The target is a replication protein A 14 kDa subunit-like protein from Centruroides.

Target sequence: MDGYSNQTTKYRINGTLLPQYQGKNVCLLGYVIQRDPNGMSFKLKASDNQIVVIQMKEPIQDSLEGLVEVQGTVTPRNSVLCDHYIEFPTDMASNFDANLYNEAVQLMARYPNYYITF

Starting minibinder sequence: EEEKIEKALKYLFKFLFYIATSPRNENIQEEAIETLKKIKSIAIDFSDEDLDEIAEEIEEFLESFQ

Folding the sequences together gives this model.
Amino acid sequence: MDGYSNQTTKYRINGTLLPQYQGKNVCLLGYVIQRDPNGMSFKLKASDNQIVVIQMKEPIQDSLEGLVEVQGTVTPRNSVLCDHYIEFPTDMASNFDANLYNEAVQLMARYPNYYITF
Amino acid sequence: EEEKIEKALKYLFKFLFYIATSPRNENIQEEAIETLKKIKSIAIDFSDEDLDEIAEEIEEFLESFQ
Repeated sequence: MDGYSNQTTKYRINGTLLPQYQGKNVCLLGYVIQRDPNGMSFKLKASDNQIVVIQMKEPIQDSLEGLVEVQGTVTPRNSVLCDHYIEFPTDMASNFDANLYNEAVQLMARYPNYYITF
Repeated sequence: EEEKIEKALKYLFKFLFYIATSPRNENIQEEAIETLKKIKSIAIDFSDEDLDEIAEEIEEFLESFQ
């Protein structure tokens, strides 16, 4: 059992779930609502309207706005340390249905424990 | 109830499909594909005709991507 493990799990979450995923890798989708001037952090409005601080490993070089997905690690302070982010096109961002997306996140949360068993 | 679950999964699929098919998202395509496989498994678990259709759409995409 302890010989090896090569499974990596990324949990698709919303802001409310953050405290349950400290130290875990997560996918967090939301709207960019504020960028710090130094480019080392920004705030993301998650699908459940929670405001989440995103910490960057390197300064943001480009304009960052609209709907994005952040993939990274949840910190002990309930921010996300960003490994990668994806920007979505304007048509997906402008018609984004946060409630419907959040329902999908909640459904996925019901099943991660199911798949993590041995 | 089932229509609501179907709509939610189809909506999530839309975003993951974008990530998986865009050349600019190569760094994270594997994560999108893995999540699509989880959606397929969830859809099959409900044994609902509309959710089975979503699972089939995901399977067809995964085959064409390979």

Every structure and binding effect described here is a computational prediction, not a measurement.

## Mutant 1: K4R/Y11E

Binder K4 forms a salt bridge with target E103, while binder Y11 lies against target F96, D97, L100 and Y101 and hydrogen-bonds to the D97 backbone. Per the model, binding after K4R/Y11E moves neither clearly up nor down, so the starting sequence remains the working design. R4 keeps the salt bridge, and E11 loses F96 but keeps the backbone bond, which may matter more than the ring.

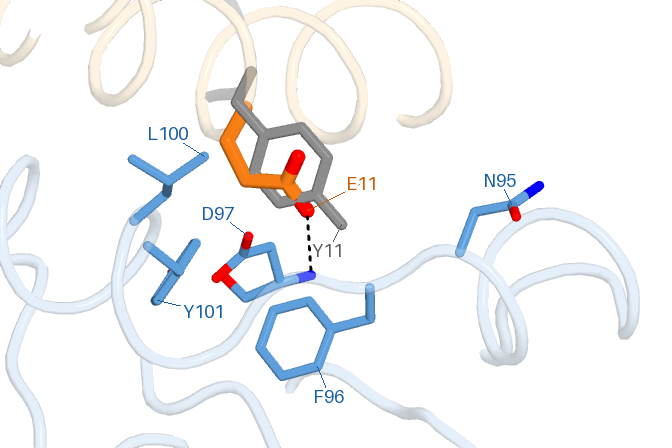
Y11E, with the old side chain gray, the new one orange, and target residues including F96, D97 and Y101 blue. Here and below, any dashes link polar atoms that lie close in one sampled model; a bond that most other predictions lack is treated as absent in the text.

## Mutant 2: Y11L/I28Y

This mutant replaces the hydrogen-bonding Y11 along with I28, which touches target Q71, H84 and I86. The predicted effect of Y11L/I28Y is to weaken binding. The binder shifts, Y28 touches target H84 and bonds to D83, and L11 makes no bond to target D97. Leucine's lack of a polar group is one plausible cause.

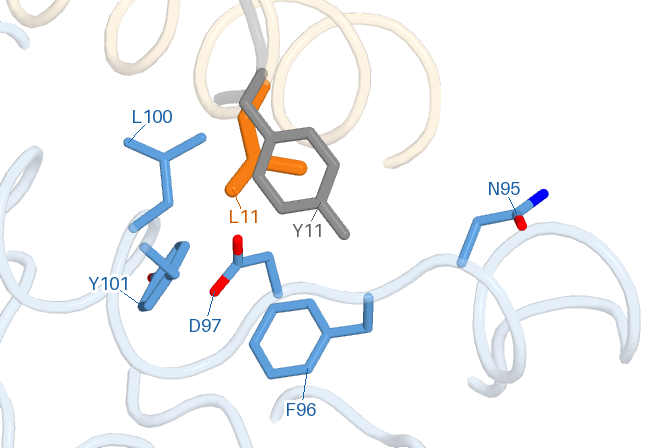
Y11L beside target F96, D97, L100 and Y101.

## Mutant 3: A8D/L16F/N27Y

Binder A8 sits against target E103 and A104, L16 grazes target R12, and N27 meets target H84. In the computational screen, A8D/L16F/N27Y is predicted to weaken binding greatly. Both new rings add contacts, but D8 puts a negative charge beside E103, the binder shifts, and its K4 salt bridge breaks. Charge repulsion probably contributes.

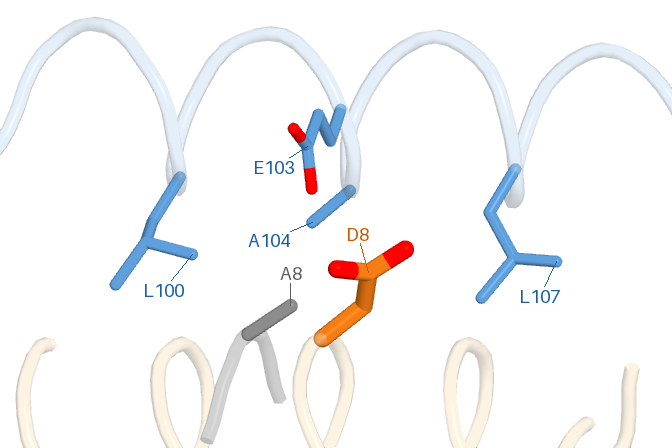
A8D beside target E103 and A104.

## Mutant 4: L16D/S41M

Binder L16 only brushes target R12, and S41 has no lasting partner. In the L16D/S41M mutant, predicted recognition of the target is poorer than in the working design. M41 skims target Y114, while D16 forms a salt bridge with R12 but lies near target E69. That repulsion, or the cost of stripping water from a carboxylate, may outweigh the bridge.

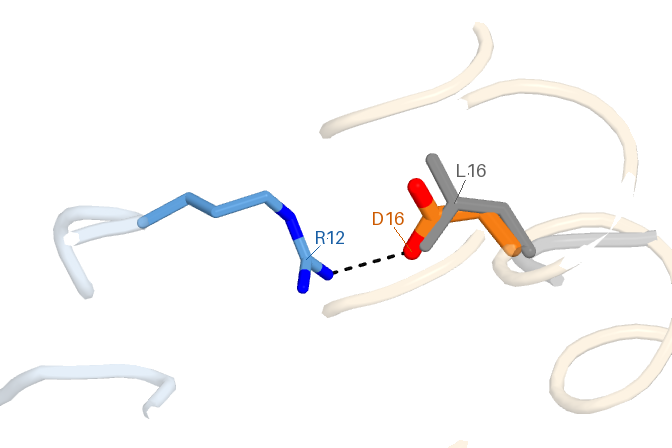
L16D beside target R12.

## Mutant 5: K4R/K7R/Y11E

Binder K4 pairs with target E103, K7 grazes target L100, and Y11 bonds to target D97. The K4R/K7R/Y11E mutant's modelled grip is about as tight as before. R7 settles against L100, and both the salt bridge and the backbone bond survive, again suggesting that position 11 can spare its ring if that bond stays.

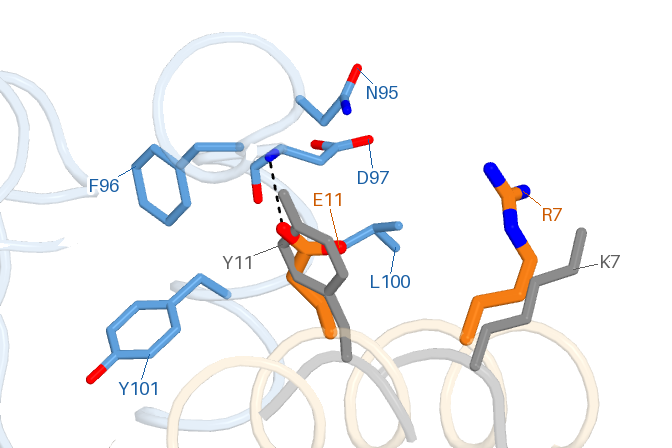
Y11E and K7R beside target D97, L100 and Y101.

## Mutant 6: L12Q/K38E/D45M

Binder L12 nestles among target R12, Y101 and A104, K38 rests on target M108, and D45 brushes target Y114. Per the model, binding after L12Q/K38E/D45M falls sharply. The binder cannot be placed reliably, so there are no new contacts to interpret. Putting a polar amide in leucine's largely nonpolar site is one possible cause.

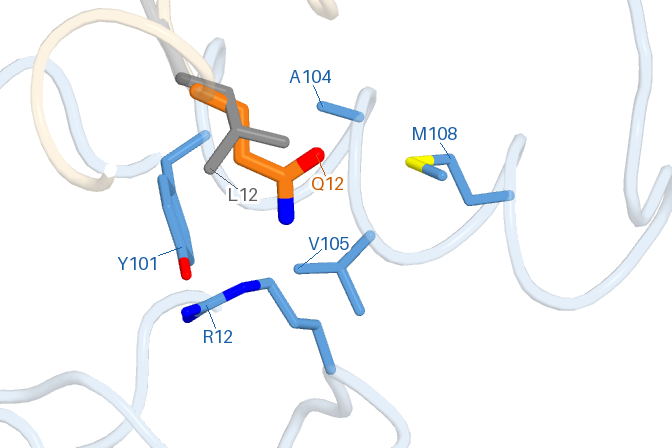
L12Q beside target R12, Y101, A104 and M108.

## Mutant 7: I28V/E31Q/T35D

On the binder's second helix, I28 touches target Q71, H84 and I86, E31 forms a salt bridge with target K10, and T35 skims target R12 and M108. The predicted effect of I28V/E31Q/T35D is to strengthen binding, and this becomes the working design.

V28 keeps H84, Q31 lies against target K10, C27 and Q71, and D35 forms a salt bridge with R12. Farther along, binder D45 gains a hydrogen bond to target Y114. The new charge pair may be better placed than the old one, although no substitution can be credited alone.

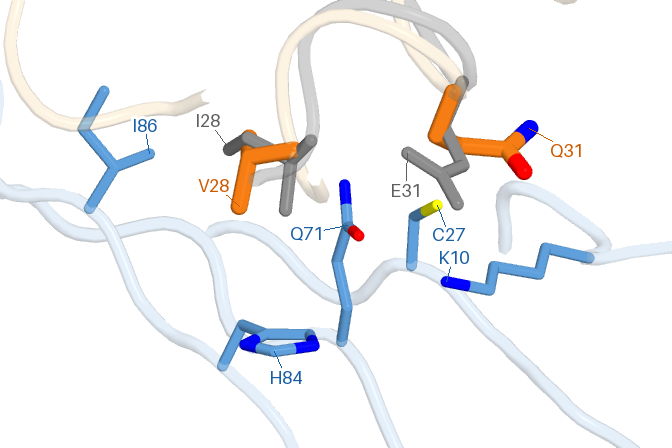
E31Q and I28V beside target K10, C27, Q71 and H84.

## Mutant 8: P23Q/K38V

Binder P23, in a loop, has no lasting partner, while K38 lies against target M108 and Y115. The screen predicts that P23Q/K38V strengthens binding, and both substitutions join the working design. Q23 reaches target I86, and V38 adds target Y114 to lysine's contacts. Valine plausibly suits this methionine and tyrosine patch better than a charged residue does, though the loop change may also contribute.

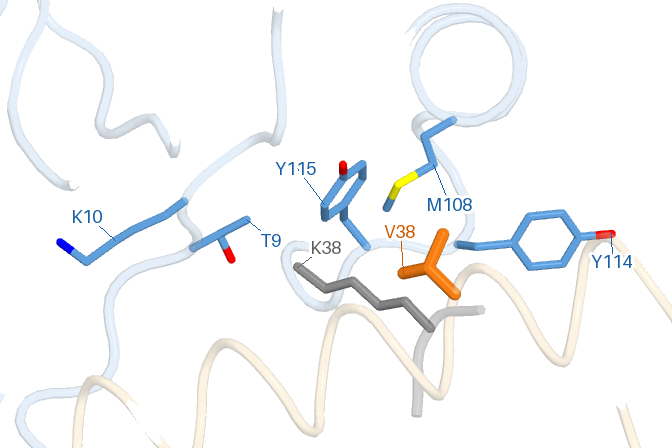
K38V beside target M108, Y114 and Y115.

## Mutant 9: Y18I/E34Q/F46Y

Binder Y18 covers target F88, P89 and M92, E34 grazes target I116, and F46 meets target L107. In the Y18I/E34Q/F46Y mutant, computed recognition is poorer than in the working design. Q34 stays peripheral and Y46 keeps L107, but I18 retains only M92. Losing the ring's broad contact with phenylalanine and proline is the likeliest cost.

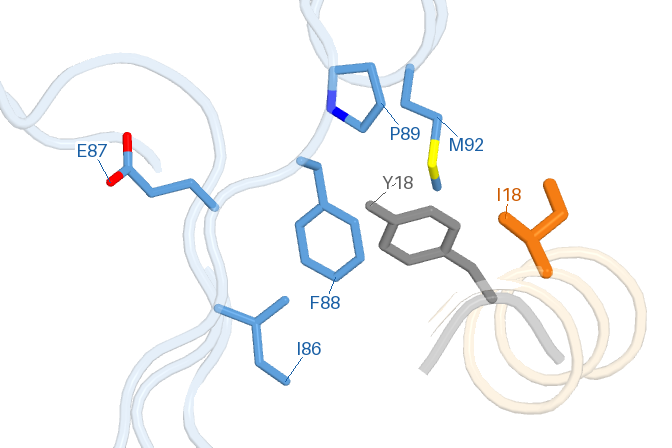
Y18I beside target F88, P89 and M92.

## Mutant 10: Q23G/E34D/I42M

Binder Q23 touches target I86, E34 brushes target I116, and I42 sits among target L107, M108, Y111 and Y114. The Q23G/E34D/I42M mutant's predicted grip is looser than before. G23 loses I86, D34 reaches target F118, and M42 keeps isoleucine's partners. The lost loop contact, or the greater flexibility of glycine and methionine, may be responsible.

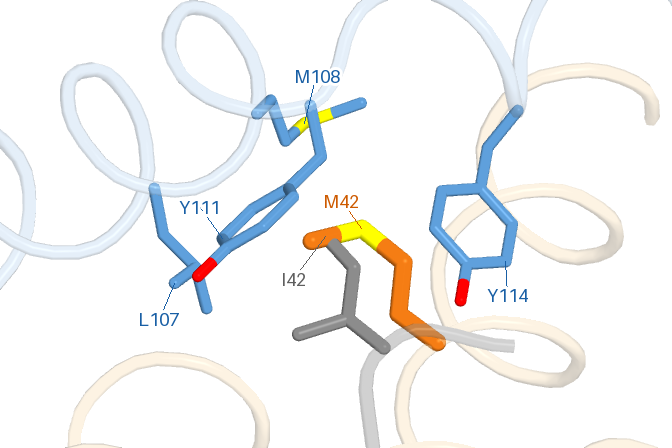
I42M beside target L107, M108, Y111 and Y114.

## Mutant 11: K4R/L9F

In the working design, K4 touches target E103 without a salt bridge, and L9 rests on target L107. Per the model, binding after K4R/L9F stays roughly level, so neither substitution is kept. R4 restores the bridge and reaches target L100, while F9 adds target A104. Extra contacts near this end of the helix seem to count for little.

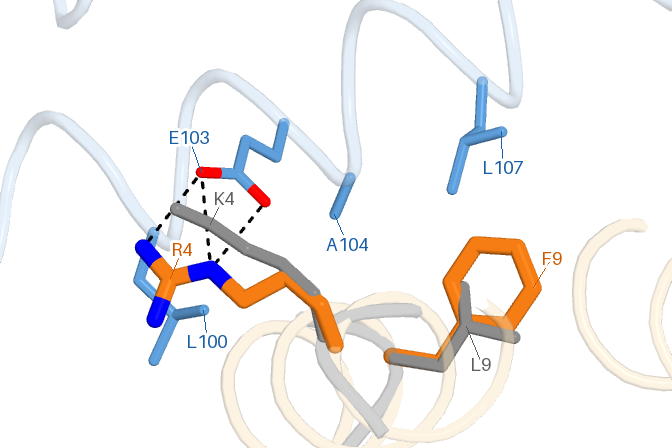
K4R and L9F beside target L100, E103, A104 and L107.

## Mutant 12: V28Q/I42F

Binder V28 lies against target H84 and I86, and I42 against target L107, M108, Y111 and Y114. The computed effect of V28Q/I42F is to weaken binding severely. Both new residues keep those partners, so their own contacts do not explain the drop. Binder Q31 loses its bond to the target K10 backbone and D35 leaves M108, perhaps because bulkier side chains nudge the helix.

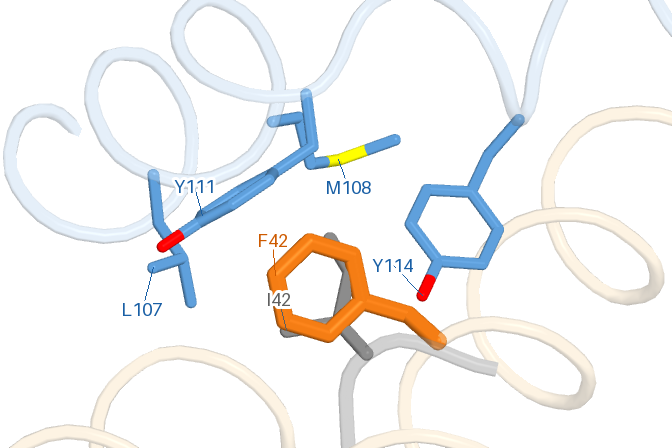
I42F beside target L107, M108, Y111 and Y114.

## Mutant 13: Y11M/I39V

Binder Y11 bonds to the target D97 backbone, and I39 touches target M108. In the screen, Y11M/I39V is predicted to weaken binding greatly. M11 keeps tyrosine's neighbours without its hydrogen bond, and the shorter V39 no longer holds M108. Either loss could matter, and the first echoes Y11L.

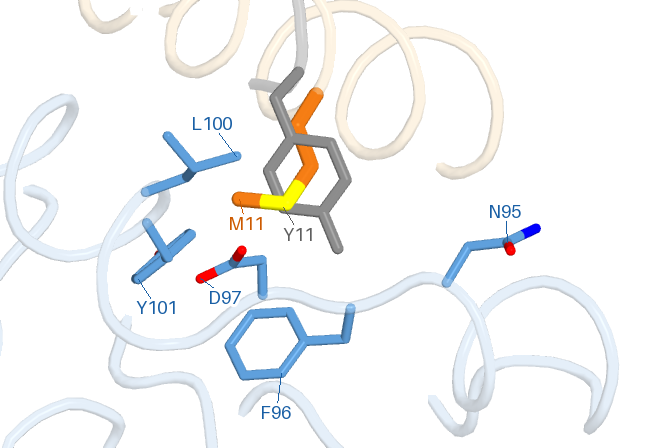
Y11M beside target F96, D97, L100 and Y101.

## Mutant 14: Y11W/V28L

Binder Y11 lies against target F96, D97, L100 and Y101, and V28 against target H84 and I86. In the Y11W/V28L mutant, modelled recognition is poorer than in the working design. L28 trades H84 for target E69 and F88, while W11 keeps the same neighbours but lacks the D97 bond. An aromatic ring alone appears insufficient here.

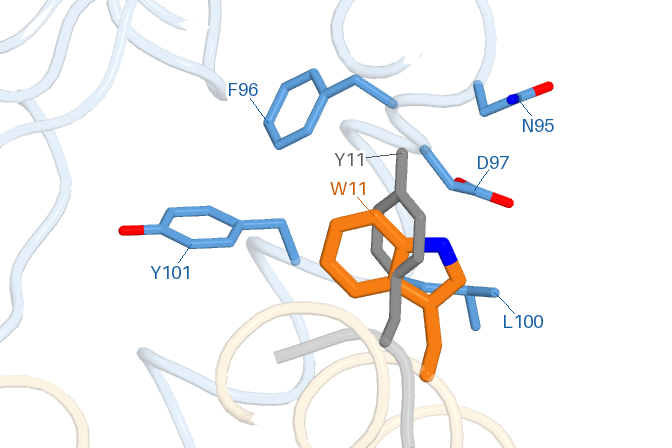
Y11W beside target F96, D97, L100 and Y101.

## Mutant 15: L12Q/E34Y/I42R

Binder L12 contacts target R12, Y101, A104 and M108, E34 grazes target I116, and I42 occupies the patch around target L107 and Y111. The L12Q/E34Y/I42R mutant's predicted grip is far looser than before. Q12 retains only A104, Y34 skims target T9, and R42 finds no stable partner. Polar replacements seem to undo the hydrophobic anchoring of both helices.

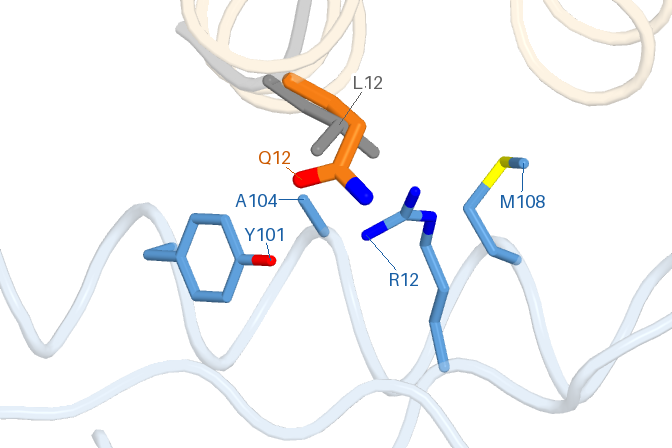
L12Q beside target R12, Y101, A104 and M108.

## Mutant 16: L12Y/Q31E

Binder L12 sits among target R12, Y101, A104 and M108, while Q31 touches target C27 and bonds to the target K10 backbone. Per the model, binding after L12Y/Q31E drops steeply. Y12 keeps its neighbours and adds a hydrogen bond to R12, but E31 loses C27 and the backbone bond. Tyrosine may crowd the site, and glutamate lacks an amide donor that the backbone bond may need.

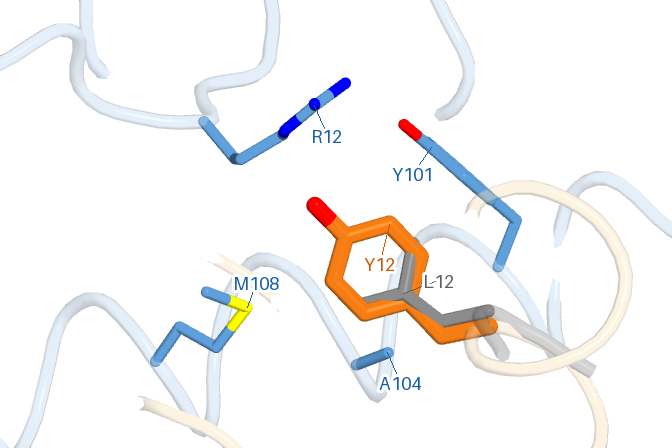
L12Y beside target R12, Y101, A104 and M108.

## Mutant 17: L9I/L16V

Binder L9 rests on target L107, and L16 brushes target R12. The predicted effect of L9I/L16V is to weaken binding. Both keep their partners, but binder D35 and I39 lose target M108, and I42 loses L107. Side chains that branch close to the backbone may alter how the binder's helices fit together.

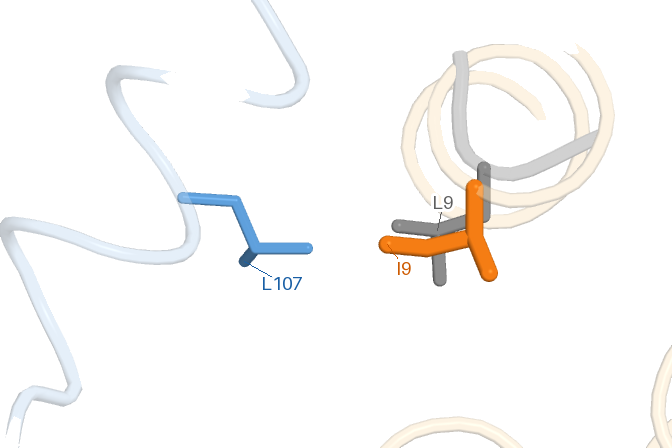
L9I beside target L107.

## Mutant 18: L9M/D45Y

Binder L9 touches target L107, and D45 hydrogen-bonds to target Y114. The screen predicts that L9M/D45Y leaves binding about unchanged, and the working design stands. M9 keeps L107, while Y45 gives up Y114 to lie against target Y111, apparently an even exchange.

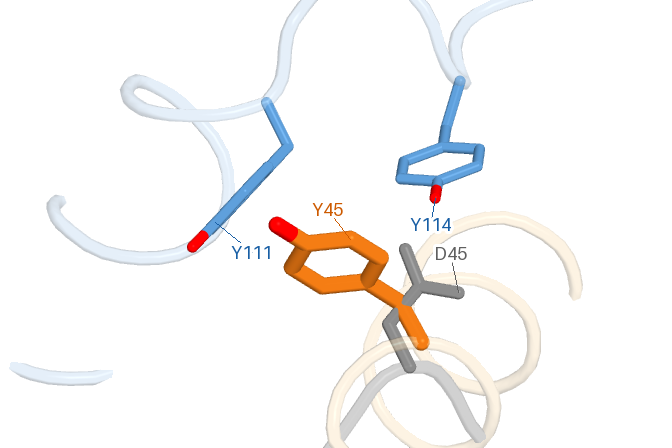
D45Y beside target Y111 and Y114.

## The resulting design

The best design overall is mutant 8, which carries P23Q/I28V/E31Q/T35D/K38V. It is predicted to bind far better than the start, with a confidently modelled interface.

Final sequence: EEEKIEKALKYLFKFLFYIATSQRNENVQEQAIEDLKVIKSIAIDFSDEDLDEIAEEIEEFLESFQ

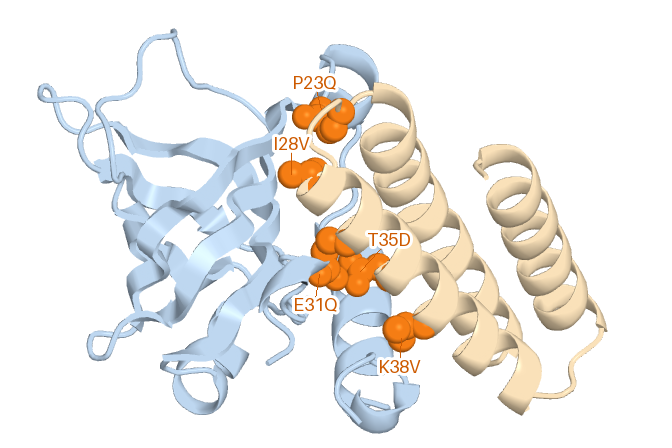
The final complex, with the target pale blue, the binder pale orange, and side chains that differ from the start as orange spheres.

## What this target wants from a binder

Because substitutions come in groups, preferences at single positions are inferences. On the binder's first helix, the predictions favor a small, uncharged residue at 8, leucine at 12, and a side chain at 11 that bonds to the target D97 backbone, as tyrosine and glutamate do. They also favor an aromatic ring at 18, over target F88 and P89. Binder F15, never varied, fills a hydrophobic site that includes target L29, L67, F88 and F96.

On the second helix, the favored combination is valine at 28, glutamine at 31 by the target K10 backbone, and aspartate at 35 opposite target R12. Binder V38, I39 and I42 supply compact nonpolar side chains around target M108, and Q23 in the loop reaches target I86. Binder positions 4, 7 and 45 appear more tolerant, and 9 accepts phenylalanine or methionine.

The predictions disfavor acidic residues at binder positions 8 and 16, near target E103 and E69 respectively, polar or bulkier residues at 12 and 42, and replacements at 11 that give up the backbone hydrogen bond.